Student: The target is an ABM domain-containing protein from Saccharibacter: MTEAAGVTAIVTFPESRHDEGLSLFQRHLPMLRAYDGCRRFVVSHDIRARGVFTIHEEWVSEAHLDVHLKDKAITAIFAEIDALGGQITNIFTKEVHAS

The starting binder is a nanobody, numbered sequentially along its chain: QVQLVESGGGLVQAGGSLRLSCAASGYTSSIATMGWFRQAPGKEREGVAAMNVRFEIPLYADSVKGRFTISRDKGKNTVYLQMDSLKPEDTATYYCAATNNFISLHGYDQWGQGTQVTVSS

This is the structural model for those sequences.
Amino acid sequence: MTEAAGVTAIVTFPESRHDEGLSLFQRHLPMLRAYDGCRRFVVSHDIRARGVFTIHEEWVSEAHLDVHLKDKAITAIFAEIDALGGQITNIFTKEVHAS
Amino acid sequence: QVQLVESGGGLVQAGGSLRLSCAASGYTSSIATMGWFRQAPGKEREGVAAMNVRFEIPLYADSVKGRFTISRDKGKNTVYLQMDSLKPEDTATYYCAATNNFISLHGYDQWGQGTQVTVSS
Repeated sequence: MTEAAGVTAIVTFPESRHDEGLSLFQRHLPMLRAYDGCRRFVVSHDIRARGVFTIHEEWVSEAHLDVHLKDKAITAIFAEIDALGGQITNIFTKEVHAS
Repeated sequence: QVQLVESGGGLVQAGGSLRLSCAASGYTSSIATMGWFRQAPGKEREGVAAMNVRFEIPLYADSVKGRFTISRDKGKNTVYLQMDSLKPEDTATYYCAATNNFISLHGYDQWGQGTQVTVSS
């Protein structure tokens, strides 16, 4: 089943850049959630470690996710994260359902 | 282990072009992103361009935007750096690097040996 796709990411900024990272996500969340095929886009921060954020995404399909990731507005956000010293690790997921 | 081998460096006049290549071998499935770095004498090594190899998403340093283009060969674990409109300040040793970071100009842990690029005025 390759229709729906999930993303789990950790974005880690230097501790001193926590507020800048928070502001970056707050500014971009409405646009990120508005992409065609975006079912869920949630950003959270670690309550015990400054500068550490998680992102959980759900997309209608891998094709929608691919279009999103290649869009210039998204590439610009990646550049903003990098300029703040941010590091991004992610995995691409399928939901596990109860039997 | 990943091995990275650069090629394509040389001497070129200002305004000219060069194309660098980096071939990756070994356990390349652990690579998320390949990047190019440079170091001039007396300066710190700096990120130039990077590409997430799965999604082909590029990231460029401001100093090279519009002049340098990173690309890859889908049939091979090879990335290229096309360098156009070269300036004397682009003179440096250029290094290929790899990371499991999704896209970054920082924090790389696998490095090639470097190739020299010299831009004469």

Tutor: The structures and changes in binding are all computational predictions, unconfirmed by measurement.

Student: The first candidate mutates the binder's CDR2: P to V at position 58 and L to S at position 59. P58 grazes target T75, while L59 rests on target A79 and D82. Are they predicted to help, hinder, or neither?

Tutor: A large predicted hindrance, with no reliable pose. Serine may be too small and polar to cover that helix surface, though losing proline's rigidity could also matter. The starting design remains our template, the best so far.

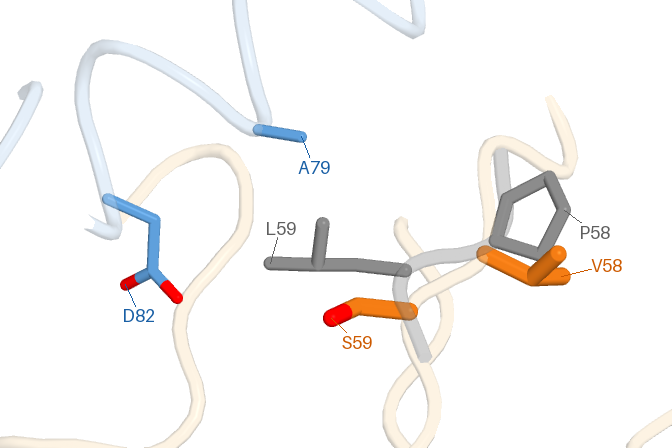
Binder mutations P58V and L59S near target A79 and D82, with old side chains gray, new ones orange and target residues blue. In every panel, a dashed line is a polar contact in that particular model; the text follows the consensus of the predictions, so the two can differ.

Student: Next, in CDR3, L to R at position 105 and G to L at position 107. L105's backbone hydrogen-bonds to target D82, and G107 brushes target Q87. Where do predictions put this against the template?

Tutor: Far behind, and without a convincing placement. Replacing glycine may restrict the loop's shape, but arginine could be responsible too.

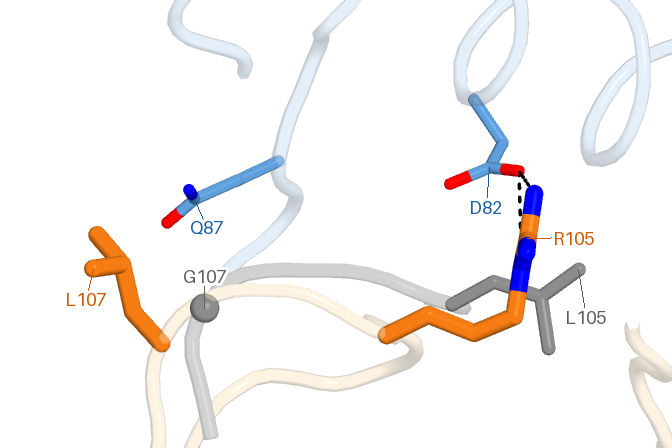
L105R and G107L with target D82 and Q87.

Student: Would I to V at position 57, with H to M at position 106, improve the binder? I57 lies against target L69 and F78; H106 hydrogen-bonds to target D82.

Tutor: Probably not; predicted binding is worse and the pose uncertain. Methionine cannot replace histidine's hydrogen bond, a plausible cost, although neither mutation is isolated.

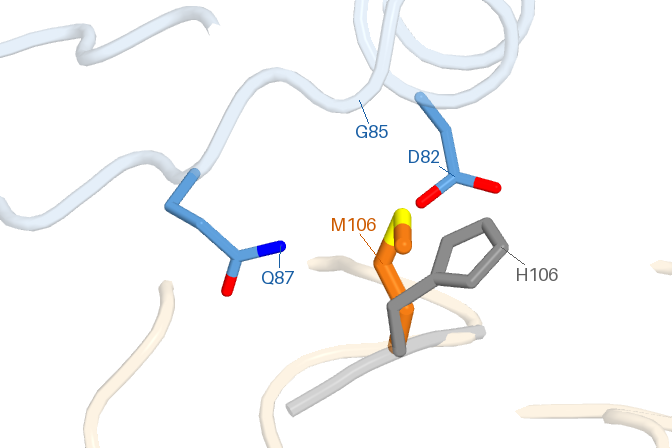
H106M with target D82, G85 and Q87.

Student: Assess R to P at position 54 with N to D at position 101. R54 skims target F92. N101 lies against target Q87, hydrogen-bonding to it and to the backbone of target I88. Is affinity expected to rise or fall?

Tutor: It is expected to fall sharply, and no dependable pose emerges. Proline may distort CDR2, or aspartate may bring an unwelcome charge near target D82.

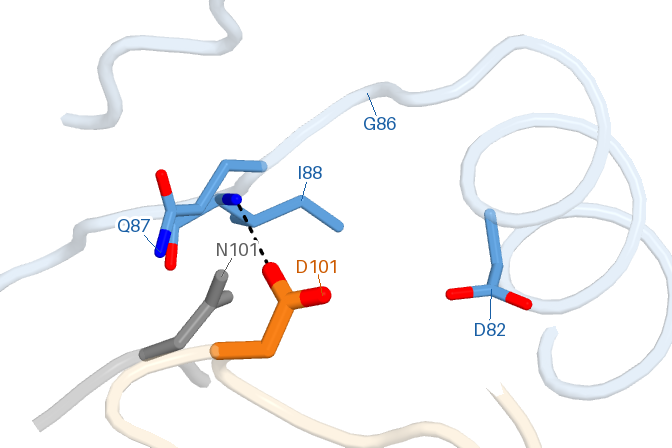
N101D with target D82, G86, Q87 and I88.

Student: F55 in CDR2 sits against target L69 and F92. Will F to P at position 55 strengthen the modelled binding?

Tutor: No, it is predicted to weaken, leaving the placement unclear. Proline removes a broad aromatic surface from a hydrophobic patch and constrains the backbone; either could hurt.

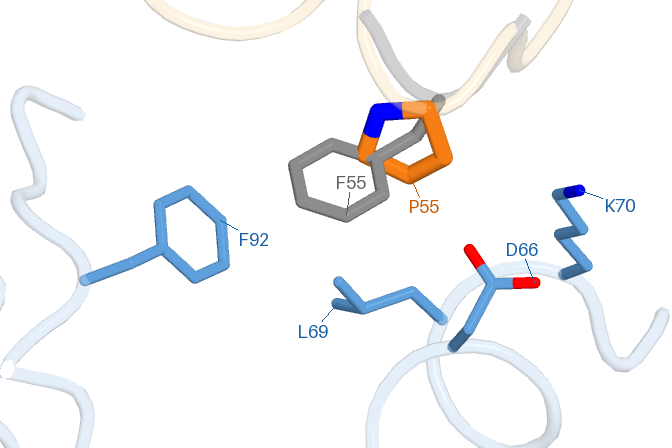
F55P with target D66, L69, K70 and F92.

Student: Take I to L at position 57 and L to E at position 59. The old residues cover target L69 and F78, and A79 and D82, respectively. Tighter or looser in the predictions?

Tutor: Much looser, with no trustworthy pose. Glutamate would place a negative charge beside target D82, so repulsion is plausible, though leucine's different branching may contribute.

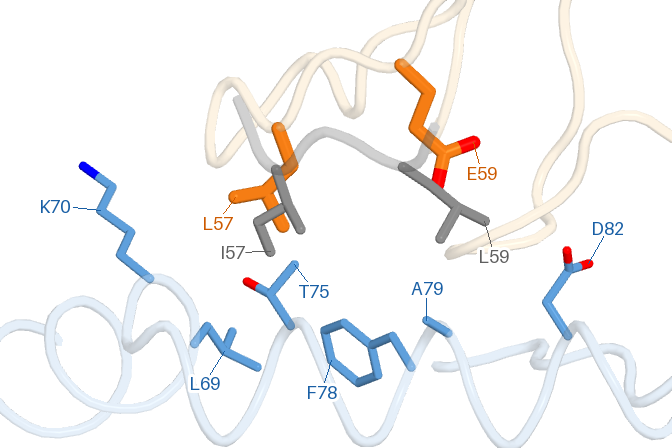
I57L and L59E with target L69, K70, T75, F78, A79 and D82.

Student: What is the predicted verdict on H to K at position 106, replacing the histidine that hydrogen-bonds to target D82?

Tutor: Neither help nor hindrance, really. K106 forms a salt bridge with target D82 and hydrogen-bonds to its backbone. The cost of stripping water from charged groups may offset the attraction. The template keeps histidine.

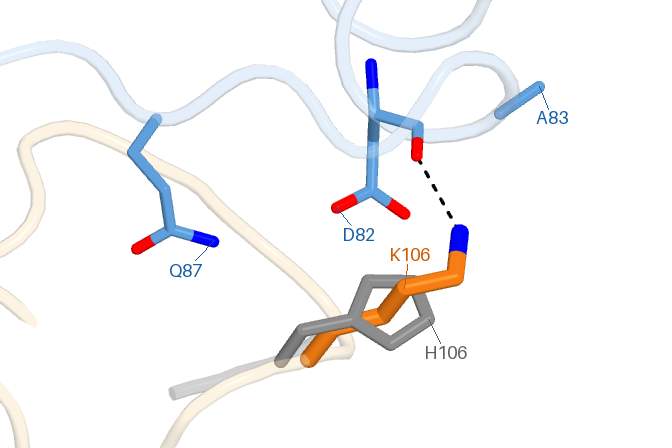
H106K with target D82, A83 and Q87.

Student: Where does I to L at position 57, with L to F at position 105, stand? I57 contacts target L69 and F78, and L105's backbone bonds to target D82.

Tutor: Behind the template in predicted binding, with an unresolved pose. Both mutations stay hydrophobic, so shape may be the problem, but I cannot say at which position.

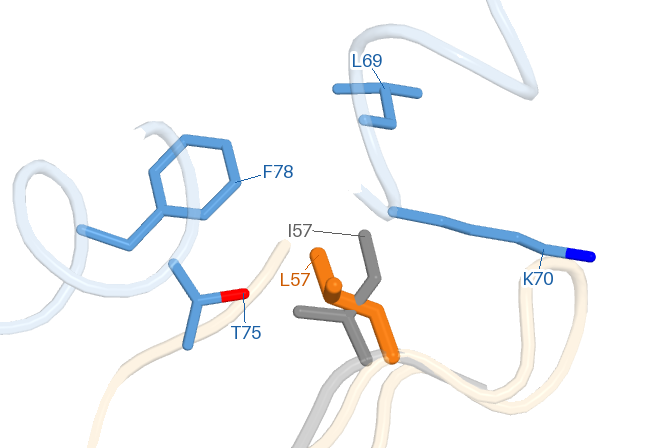
I57L with target L69, K70, T75 and F78.

Student: F102 in CDR3 nestles against target F78, I88 and N90, and its backbone hydrogen-bonds to that of I88. Would F to L at position 102 be an improvement?

Tutor: Probably not; predicted binding is far worse, and no clear pose survives. Leucine is hydrophobic too, so the site between helix and strand seems to need the ring's size and flat shape.

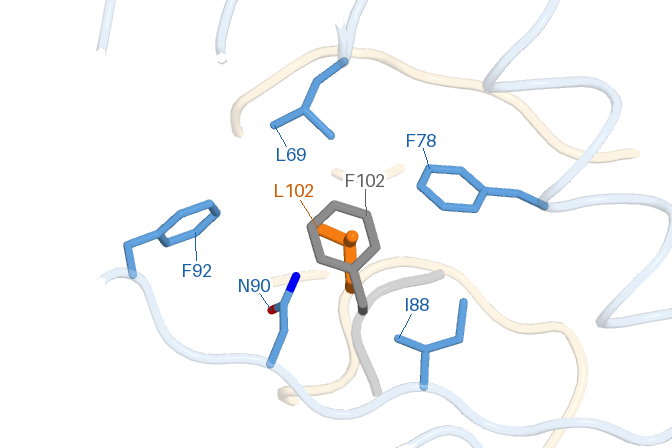
F102L with target L69, F78, I88, N90 and F92.

Student: Assess I to S at position 57 with S to H at position 104. I57 covers target L69 and F78; S104 hydrogen-bonds to target D82.

Tutor: A large loss of affinity is expected, and the placement is unreliable. Serine offers little to that hydrophobic patch, while histidine may crowd a spot suited to a small hydroxyl.

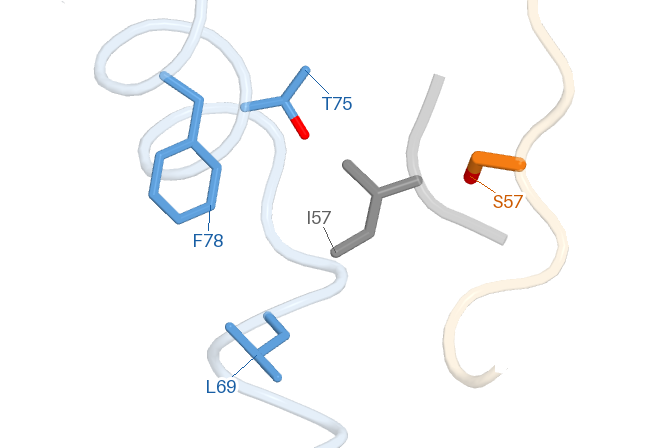
I57S with target L69, T75 and F78.

Student: Will N to L at position 101 let the binder engage more strongly? That asparagine hydrogen-bonds to target Q87 and the I88 backbone.

Tutor: Yes, more strongly, by prediction. L101 loses those bonds but still leans on target Q87. Perhaps they barely repay the cost of displacing water, and a similarly sized nonpolar group fits more cheaply. This becomes the template.

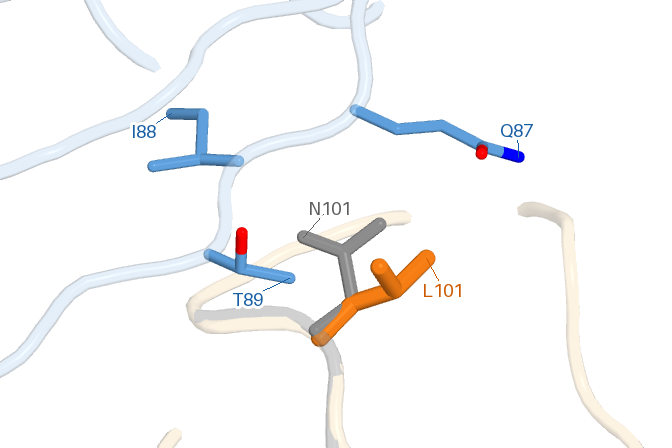
N101L with target Q87, I88 and T89.

Student: Is L to N at position 59, where leucine meets target A79 and D82, predicted to bind tighter or looser?

Tutor: Much looser, with no settled pose. The size is similar, which suggests this position needs nonpolar character.

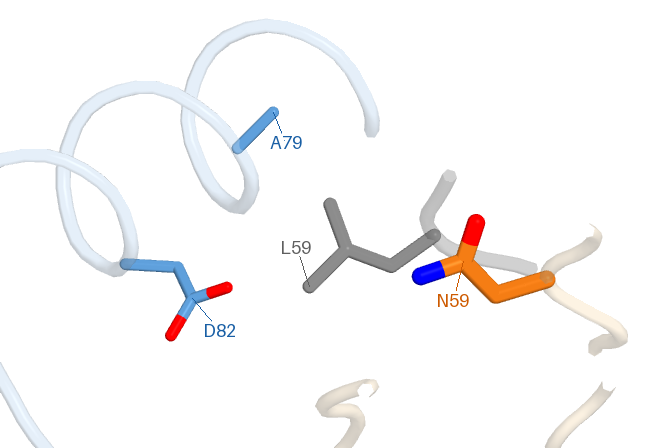
L59N with target A79 and D82.

Student: Your verdict on L to Y at position 101 with H to Y at position 106? L101 rests on target Q87, and H106 bonds to target D82.

Tutor: A large predicted hindrance, despite new contacts. Y101 lies against target Q87 and hydrogen-bonds to it. Y106 contacts target G85 and Q87, bonding to the backbones of G85 and G86 and, through its own backbone, to Q87. Binder L105 now leans on target D82, but positions 104 and 106 both lose their hydrogen bonds to it. The bulky rings may disturb a more valuable arrangement than they create.

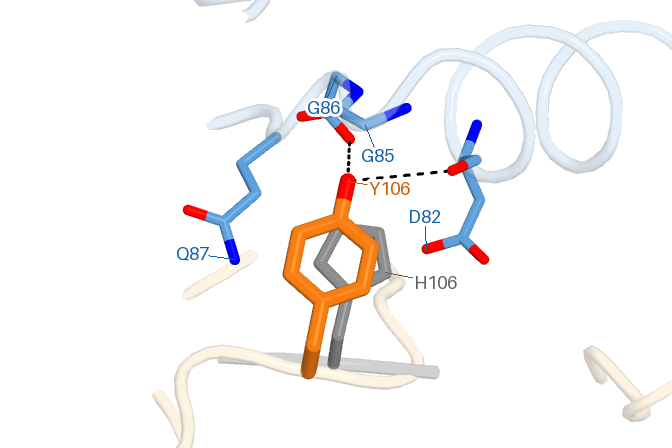
H106Y with target D82, G85, G86 and Q87.

Student: Where does I to V at position 57, with L to M at position 59, stand? I57 touches target L69 and F78; L59 touches target A79 and D82.

Tutor: Far ahead in predicted binding, making it the new template. V57 keeps the same partners, while M59 also reaches target F78. Flexible methionine may fill space beside the smaller valine, but neither earns the credit alone. Valine's earlier setback came with methionine at 106, so context evidently matters.

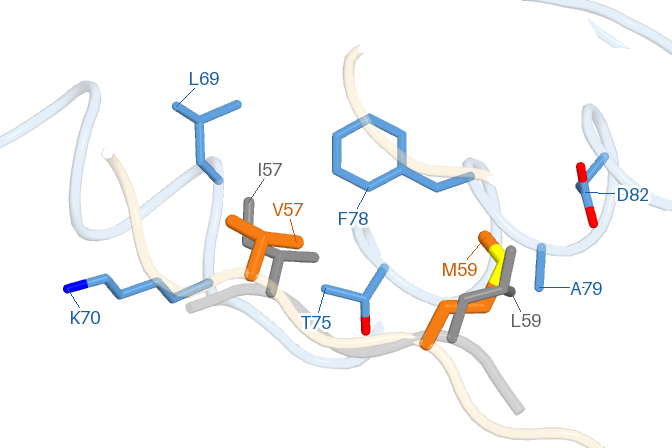
I57V and L59M with target L69, K70, T75, F78, A79 and D82.

Student: In this template, F102 contacts target L69, F78, I88, N90 and F92, keeping its backbone bond to I88. Would F to D at position 102 improve things?

Tutor: Probably not; the prediction is far worse, with no credible pose. Aspartate would remove the ring and bury a charge among mostly hydrophobic residues.

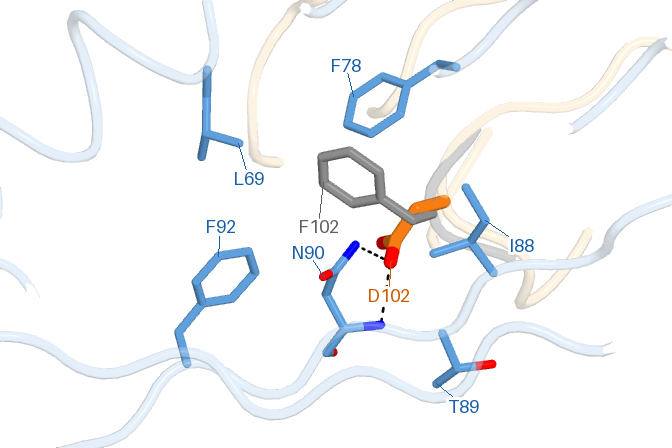
F102D with target L69, F78, I88, T89, N90 and F92.

Student: Assess L to R at position 105 with G to R at position 107. L105's backbone bonds to target D82, and G107 just reaches target Q87.

Tutor: Affinity is expected to drop steeply, and the pose is doubtful. Positive charge near target D82 is apparently not enough. Both candidates with arginine at 105 also replace G107, so the cause remains ambiguous.

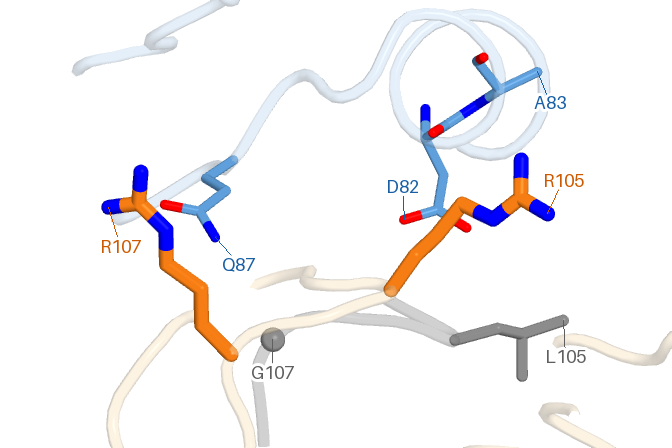
L105R and G107R, laid onto the earlier design's pose, with target D82, A83 and Q87.

Student: Will T to I at position 28, in CDR1, with P to T at position 58 strengthen modelled binding? Neither old residue holds a steady target contact in this template.

Tutor: Yes, binding is predicted to be stronger, and both join the template. Neither new residue makes steady contact either, so the contacts don't explain the gain.

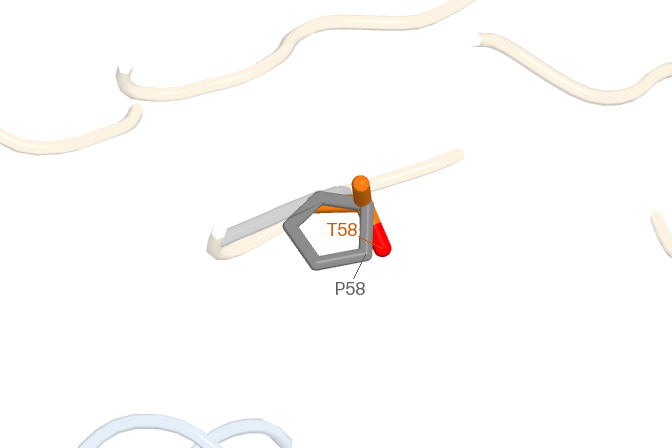
P58T, with no target residue close enough to be drawn.

Student: M59 spans target F78, A79 and D82. Does M to S at position 59 give tighter or looser predicted binding?

Tutor: Much looser. S59 has no lasting target contact, presumably being too short and polar to cover the helix. The template keeps methionine.

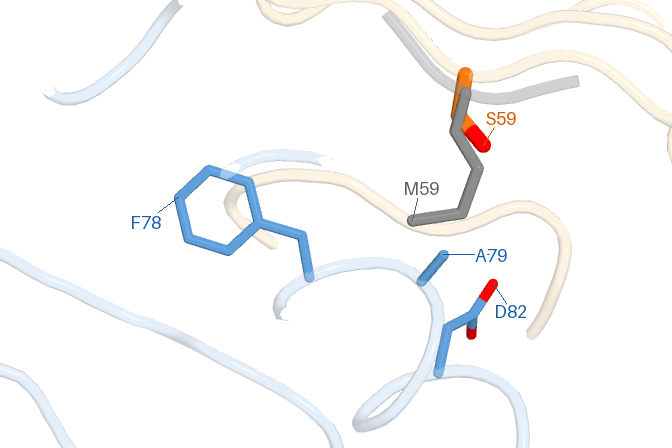
M59S with target F78, A79 and D82.

Student: Which design is best overall?

Tutor: The template carrying I28, V57, T58, M59 and L101. It has a confidently modelled interface and is predicted to bind far better than the start: QVQLVESGGGLVQAGGSLRLSCAASGYISSIATMGWFRQAPGKEREGVAAMNVRFEVTMYADSVKGRFTISRDKGKNTVYLQMDSLKPEDTATYYCAATNLFISLHGYDQWGQGTQVTVSS

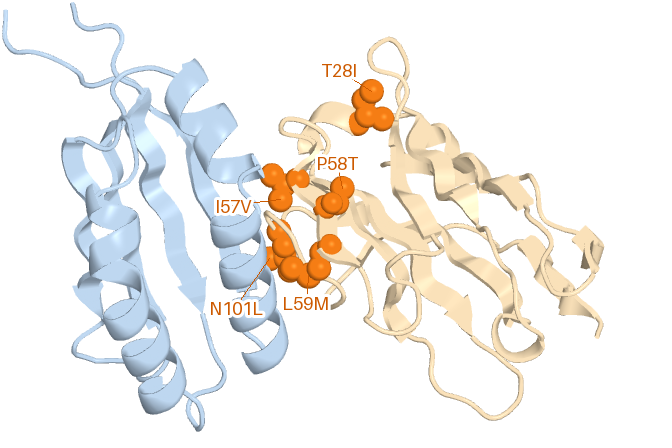
The final complex, with the target pale blue, the binder pale orange and side chains that differ from the start as orange spheres.

Student: So what does this target want from a binder?

Tutor: The predictions favor hydrophobic cover over target L69, F78 and F92, supplied by binder F55, V57, M59, F102 and I103. Keep the aromatic rings at 55 and 102, with the backbone of 102 paired to target I88. Favor compact valine at 57 together with long, nonpolar methionine at 59, and leucine at 101 against target Q87.

They also favor hydrogen bonds to target D82 from binder S104, the L105 backbone and H106, where lysine does about as well. Avoid small polar residues at 59, and leucine or aspartate at 102. Be wary of acidic residues near target D82 and added bulk at binder positions 104 to 107, though that evidence comes only from paired mutations.